Biochemist: What surface does the binder cover on our target, ribosomal protein S6 from Glaucocystis?

Structural biologist: Mostly beta strands and some adjoining loop, with both hydrophobic and charged side chains. All structures and outcomes here are computed, not measured.

Biochemist: The target is: MSITTLKKLQNLNDYETVYILKPDLTASSIMEDIQKYQSLLLEKGADKFIIQNRGKCELVNPVNKFTYGVYVQMNYKAEGKIISLLEKALRLNENVLRFLTIKK

The starting nanobody is: QVQLVETGGGLVQAGGSLRLSCATSGFTFGLNSKGWYRQAPGKERELVASISSGGSTNYADSVKGRFTISRDNAKNTISLEMNSLKPDDTAVYYCNIRHELLGVFTNWGQGTQVTVSS

Co-folded model of the target and the binder:
């Protein structure tokens, strides 16, 4: 069995990452952030993306005085080890108020 | 997006009872709590009662002992039994689903009016 065949047998898990963006971002800024995270995951072998901008949602408790945020849901298949890279990127982005990843 | 339909409101005398019902359909958060909220004219919307994904309930102090929240996960319904109603309970009542970890609400429905006459 070749090295290429072994790489094709990698186990991908189903993940859902939700992130909440600042409500005052332009549509283009929102798209840039969405594309950034999708590209990060694509470079690391993720696939089968479904990305939904669910619009503004109300926060139960304000974050930095924001009471609303833009709810983005990203469903994808990926190796578990790349989730830490994604979440590090989300933590460093000042536009991201909150995020959560759930393994499905 | 989720559909939320509140029913069961109406006009009732002080001391009376009502049972509110909320039908939910469509998108829901995986880990969620379900709740009833109310908003009187000129006031902010406030939590009345909630039930966590694990079944734990929480009540506002103003309604403890008088209101009971329940849910039926198989039917996707949330109920609020309201007893010993007071004029101060007059408000539009809304159900909502909240993400337990992210702390966000779903879109809001139209609500159901509860009016308690003295």
């Amino acid at each position: 069995m070749s090295i290429t065949t072994l790489k094709k047998l990698q186990n991908l898990n189903d993940y859902e990452t939700v992130y909440i963006l600042k409500p005052d971002l332009t549509a283009s800024s929102i798209m840039e952030d969405i594309q950034k995270y999708q590209s990060l995951l694509l470079e690391k072998g993720a696939d089968k993306f479904i990305i939904q901008n669910r619009g503004k949602c109300e926060l139960v408790n304000p974050v930095n005085k924001f009471t609303y945020g833009v709810y983005v849901q990203m469903n994808y298949k990926a190796e578990g080890k790349i989730i830490s890279l994604l979440e590090k990127a989300l933590r460093l982005n000042e536009n991201v108020l909150r995020f959560l990843t759930i393994k499905k | 997006q989720v559909q939320l339909v509140e029913t069961g409101g109406g006009l009732v005398q002080a001391g009376g009872s009502l049972r509110l019902s909320c039908a939910t359909s469509g998108f829901t958060f995986g880990l969620n709590s379900k709740g009833w909220y109310r908003q009187a004219p000129g006031k902010e919307r406030e939590l009345v009662a909630s039930i966590s994904s694990g079944g734990s309930t929480n009540y506002a102090d103003s309604v403890k002992g008088r209101f009971t929240i329940s849910r039926d996960n198989a039917k996707n319904t949330i109920s609020l039994e309201m007893n010993s109603l007071k004029p101060d309970d007059t408000a539009v009542y809304y159900c909502n689903i909240r993400h337990e970890l992210l702390g966000v609400f779903t879109n809001w429905g139209q609500g159901t009016q509860v009016t308690v006459s003295s």

Numbering is sequential along each chain, and substitutions are always in the nanobody. What does phenylalanine 29 to glycine, in CDR1, do?

Structural biologist: The starting design has no reliable pose, so Phe29's partners are unknown. This candidate is less likely to bind, by the model. It cannot be placed reliably either, so contacts offer no explanation.

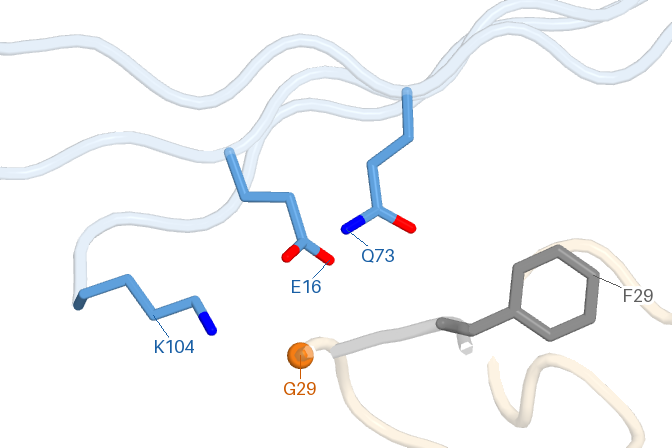
Phenylalanine 29 to glycine is overlaid near target Glu16, Gln73 and Lys104, with the old side chain gray, the new residue orange and the target blue. Only one of the repeated predictions is pictured each time, with dashes for its possible hydrogen bonds; the text goes by what most predictions agree on, which may be fewer bonds.

Biochemist: And phenylalanine 29 to serine, asparagine 32 to leucine and, in CDR3, valine 104 to proline?

Structural biologist: The model rates this less likely to bind than the start. The pose remains uncertain, and no single substitution can be blamed.

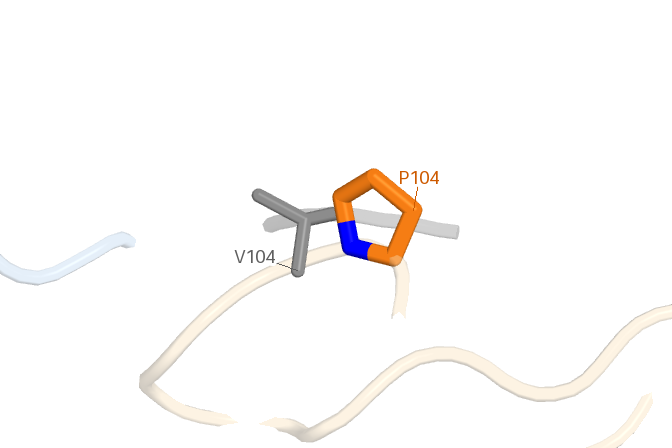
Valine 104 to proline is overlaid, with no target residue close enough to draw.

Biochemist: What about phenylalanine 29 to glycine, glycine 30 to serine and phenylalanine 105 to histidine?

Structural biologist: This candidate is far more likely to bind, by the model, and becomes the best design so far. Ser30 hydrogen-bonds to target Glu16 through backbone and side chain, His105 in CDR3 pairs backbones with target Glu58, and Gly29 grazes the surface. Gly29 alone does not help, so the other substitutions, or the combination, presumably matter.

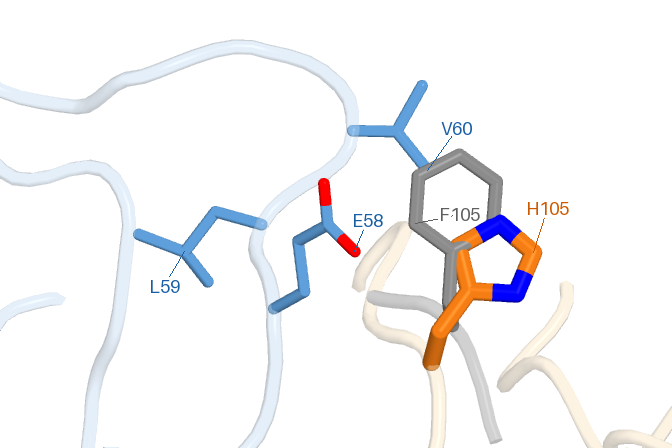
Phenylalanine 105 to histidine appears beside target Glu58, Leu59 and Val60.

Biochemist: CDR3's Gly103 now pairs backbones with target Val60. What of glycine 103 to asparagine?

Structural biologist: Binding is predicted to be about as likely, so Gly103 stays. Asn103 keeps the bond and rests against Val60, perhaps offsetting a hydrogen bond lost between binder Thr28 and target Gln52.

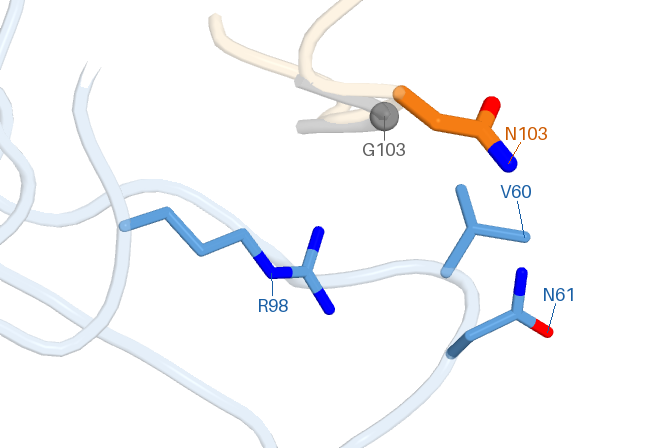
Glycine 103 to asparagine is shown with target Val60, Asn61 and Arg98.

Biochemist: Leucine 31 to isoleucine, where CDR1 leans on target Ile102?

Structural biologist: Less likely to bind, the model says. The contact survives, so the cause is unclear; isoleucine's branching near the backbone may suit the loop poorly.

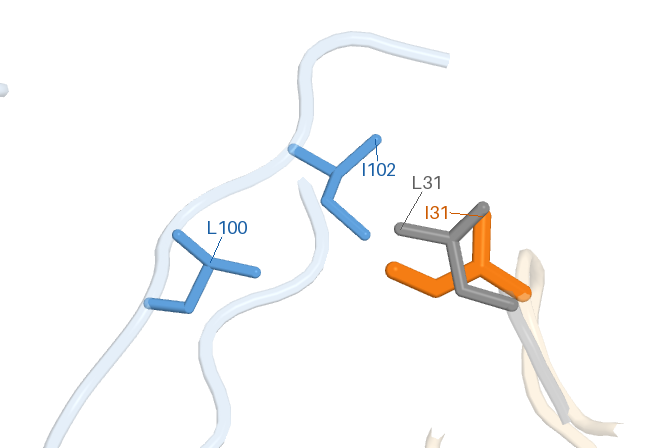
Leucine 31 to isoleucine appears with target Leu100 and Ile102.

Biochemist: How about serine 30 to aspartate, at the hydrogen bonds to target Glu16?

Structural biologist: By the model, that is far less likely to bind. Asp30 keeps the backbone bond and gains a salt bridge to target Lys104, but puts negative charge beside Glu16. Repulsion probably outweighs the gain.

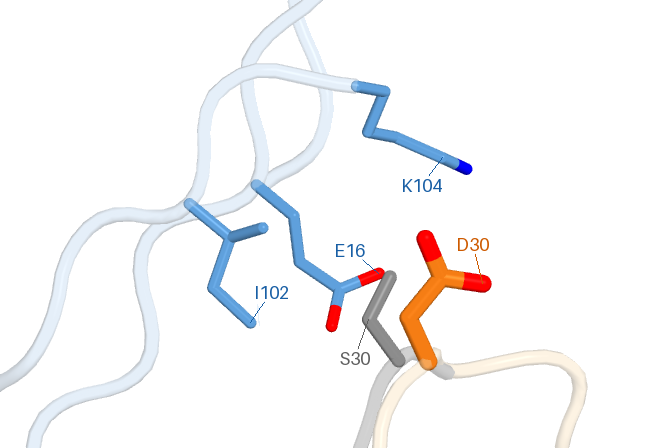
Serine 30 to aspartate is drawn with target Glu16, Ile102 and Lys104.

Biochemist: CDR1's Phe27 lies against target Arg54. What does phenylalanine 27 to glutamate do?

Structural biologist: It makes binding less likely in the model. Glu27's backbone bonds to Arg54, but its charge approaches target Glu16, and binder Thr28 and Trp108 lose hydrogen bonds. Again, an acid seems unwelcome here.

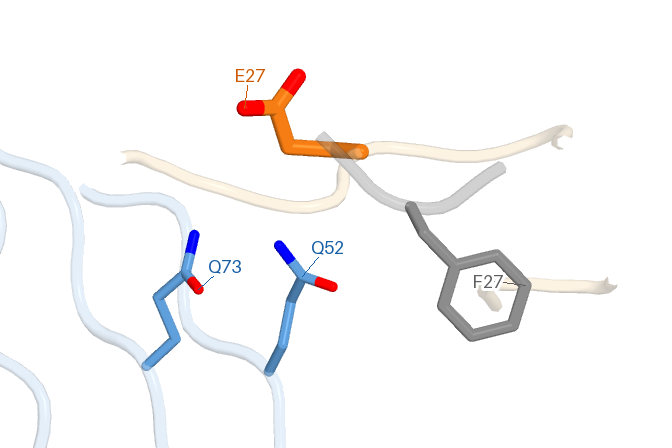
Phenylalanine 27 to glutamate is overlaid near target Gln52 and Gln73.

Biochemist: Take leucine 31 to lysine, asparagine 32 to tyrosine and leucine 102 to glycine together.

Structural biologist: Leu31 touches target Ile102, Asn32 hydrogen-bonds to target Arg54, and Leu102 in CDR3 nestles against target Val18, Phe99 and Leu100. The candidate is modelled as far less likely to bind. No dependable pose remains, plausibly because two hydrophobic contacts disappear, though the effects cannot be separated.

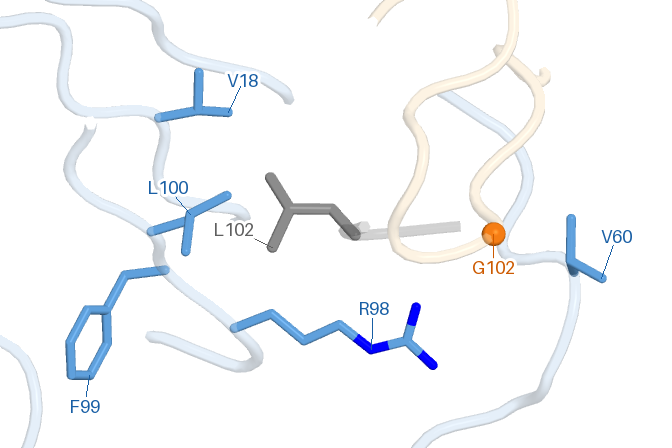
Leucine 102 to glycine is overlaid near target Val18, Phe99 and Leu100.

Biochemist: And histidine 105 back to phenylalanine, at the backbone bond with target Glu58?

Structural biologist: The predicted chance of binding hardly moves, and His105 stays. Phe105 keeps that bond and touches target Val60. So the earlier gain probably comes from Ser30, perhaps together with Gly29.

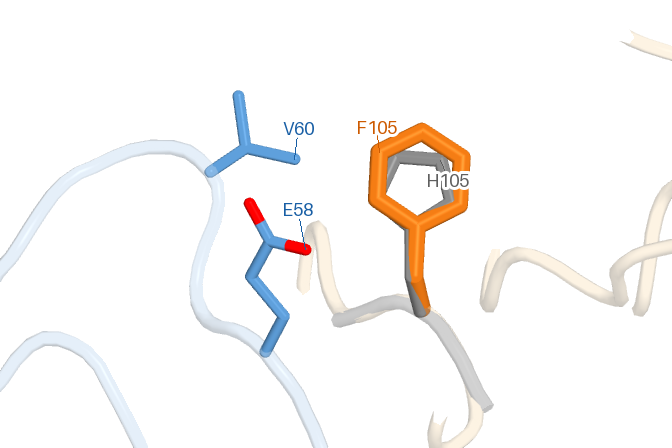
Histidine 105 to phenylalanine sits beside target Glu58 and Val60.

Biochemist: What about asparagine 32 to leucine alone, given Asn32's hydrogen bond to target Arg54?

Structural biologist: The model finds it more likely to bind, making this the best design so far. Leu32 only brushes target Tyr71, but binder Phe27 gains packing against target Cys57 and Tyr71, and binder Asn107 bonds to target Lys56's backbone. Although binder Thr28 and Trp108 each lose a hydrogen bond, the loops may settle better overall.

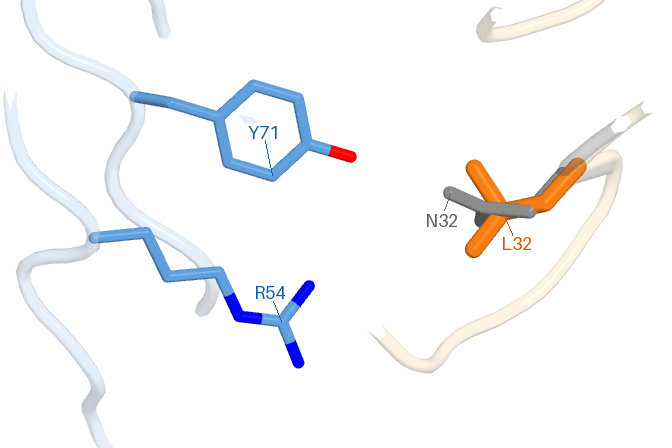
Asparagine 32 to leucine is shown with target Arg54 and Tyr71.

Biochemist: From there, serine 30 to glycine, valine 104 to proline and histidine 105 to phenylalanine?

Structural biologist: Ser30 and His105 bond to target Glu16 and Glu58, respectively, while Val104 fits against target Ile20, Leu59 and Tyr71. Binding becomes far less likely, by the model, and the pose is uncertain. Since Phe105 is tolerated in an earlier candidate, suspicion falls on losing serine's hydroxyl or on proline constraining CDR3.

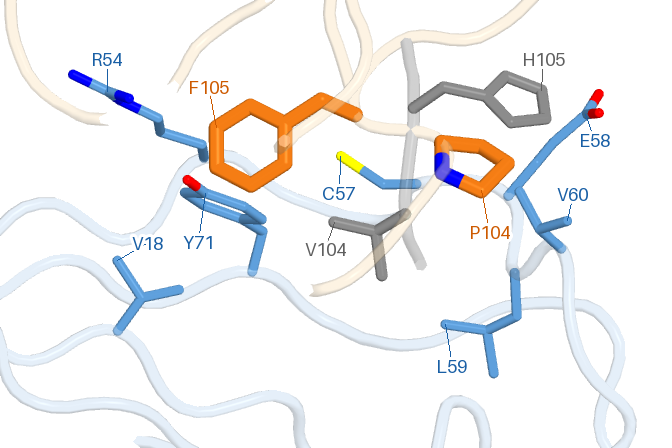
Valine 104 to proline and histidine 105 to phenylalanine are overlaid near target Glu58, Leu59 and Tyr71.

Biochemist: What does leucine 102 to aspartate do?

Structural biologist: Leu102 covers target Val18, Phe99 and Leu100, and its backbone bonds to target Arg98. This candidate is predicted to be far less likely to bind. It has no trustworthy pose, probably because burying a charge on that hydrophobic patch is costly.

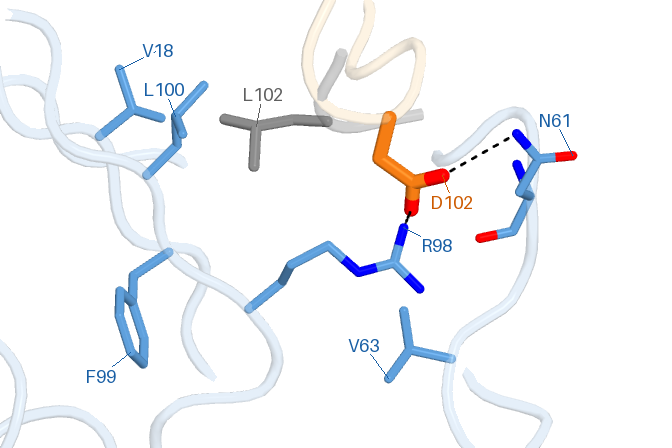
Leucine 102 to aspartate appears with target Val18, Arg98, Phe99 and Leu100.

Biochemist: Binder Thr28 bonds to target Arg54 through backbone and side chain. And threonine 28 to proline?

Structural biologist: About equally likely to bind, by the model, so Thr28 remains. Pro28 packs against Arg54 and makes backbone bonds to it and target Gln73, apparently compensating for the missing hydroxyl.

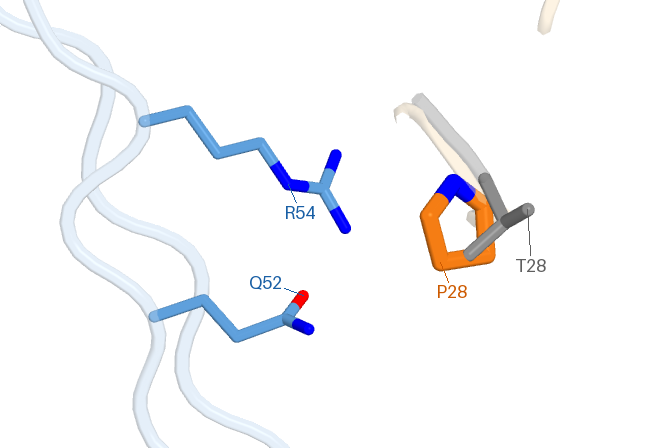
Threonine 28 to proline is drawn beside target Gln52 and Arg54.

Biochemist: How about leucine 32 to tyrosine, glycine 103 to asparagine and valine 104 to aspartate?

Structural biologist: Leu32 skims target Tyr71, Gly103 pairs with target Val60, and Val104 meets target Ile20, Leu59 and Tyr71. The model judges binding far less likely and cannot place the nanobody confidently. Charge on that hydrophobic patch is a plausible cause, but Asp104 is not tried alone.

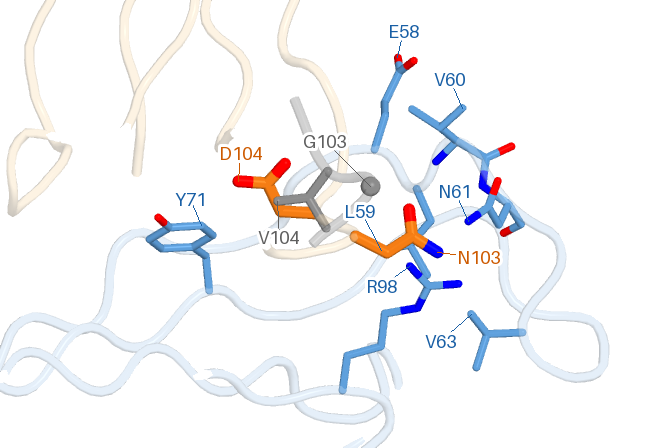
Glycine 103 to asparagine and valine 104 to aspartate are overlaid near target Leu59, Val60 and Tyr71.

Biochemist: Binder Leu31 still touches target Ile102. What of leucine 31 to isoleucine with Leu32 next door?

Structural biologist: Here it is far less likely to bind, by the model, with no reliable pose. Both attempts suggest that shape matters at this position as well as hydrophobicity.

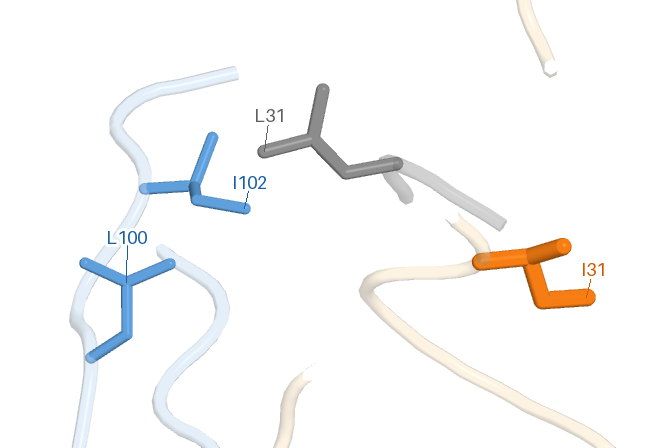
Leucine 31 to isoleucine is overlaid near target Leu100 and Ile102.

Biochemist: Asparagine 107 to histidine, where CDR3 bonds to target Lys56's backbone?

Structural biologist: The predicted likelihood of binding falls sharply. His107 loses that bond and only grazes target Arg54, while binder Phe27 leaves target Cys57. New contacts elsewhere apparently cannot replace what the compact amide provides.

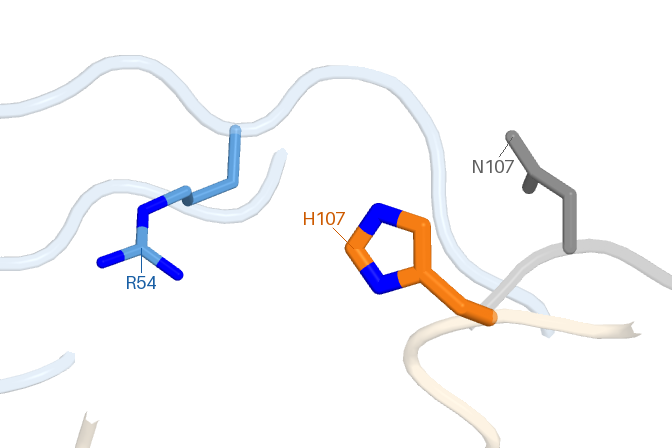
Asparagine 107 to histidine is overlaid beside target Arg54.

Biochemist: And phenylalanine 27 to glycine, where the ring meets target Arg54, Cys57 and Tyr71?

Structural biologist: That candidate is less likely to bind in the model. Gly27 scarcely reaches Arg54, and the lost packing probably outweighs new hydrogen bonds from binder Gly26 and Trp108.

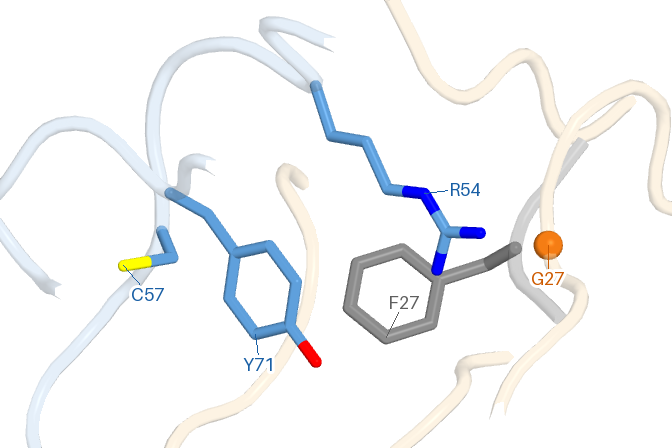
Phenylalanine 27 to glycine appears with target Arg54, Cys57 and Tyr71.

Biochemist: Binder Gly29 lightly touches target Glu16 and Gln73. What about glycine 29 to threonine?

Structural biologist: Binding is far less likely, the model predicts, and the pose becomes uncertain. In this arrangement the loop may need glycine's smallness or flexibility, although glycine alone does not improve the starting design.

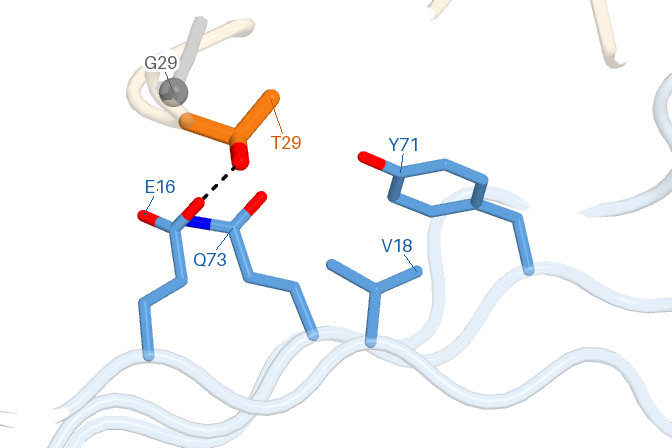
Glycine 29 to threonine is shown with target Glu16, Val18, Tyr71 and Gln73.

Biochemist: Which design is best overall?

Structural biologist: The one carrying Gly29, Ser30, Leu32 and His105. It has a confidently predicted interface and, by the model, is far more likely to bind than the start.

Its sequence is: QVQLVETGGGLVQAGGSLRLSCATSGFTGSLLSKGWYRQAPGKERELVASISSGGSTNYADSVKGRFTISRDNAKNTISLEMNSLKPDDTAVYYCNIRHELLGVHTNWGQGTQVTVSS

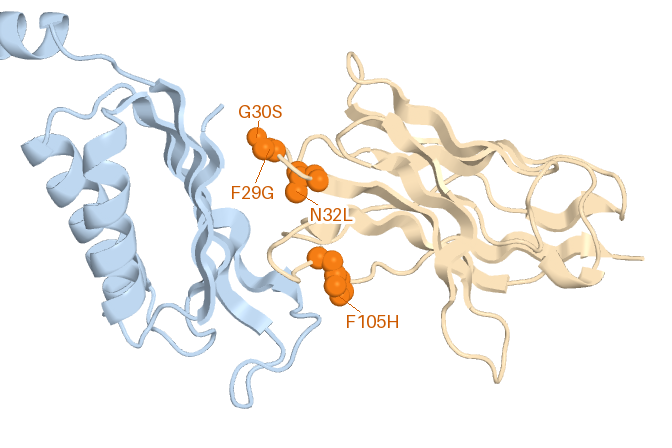
The whole complex shows the target pale blue, the binder pale orange and side chains differing from the start as orange spheres.

Biochemist: So what does this target want from a binder?

Structural biologist: The predictions favor hydrophobic anchors in CDR3: Leu102 on target Val18, Phe99 and Leu100, and probably Val104 on target Ile20, Leu59 and Tyr71. Binder positions 103 and 105 pair backbones with the target and allow some side-chain variation, while Asn107 supplies an amide for target Lys56's backbone.

In CDR1, they favor an aromatic ring at 27, glycine at 29 alongside a small neutral hydrogen-bond donor at 30, and leucines at 31 and 32. They disfavor acids near target Glu16, charge on the hydrophobic patches, histidine at binder position 107, and beta-branched side chains at binder positions 29 and 31.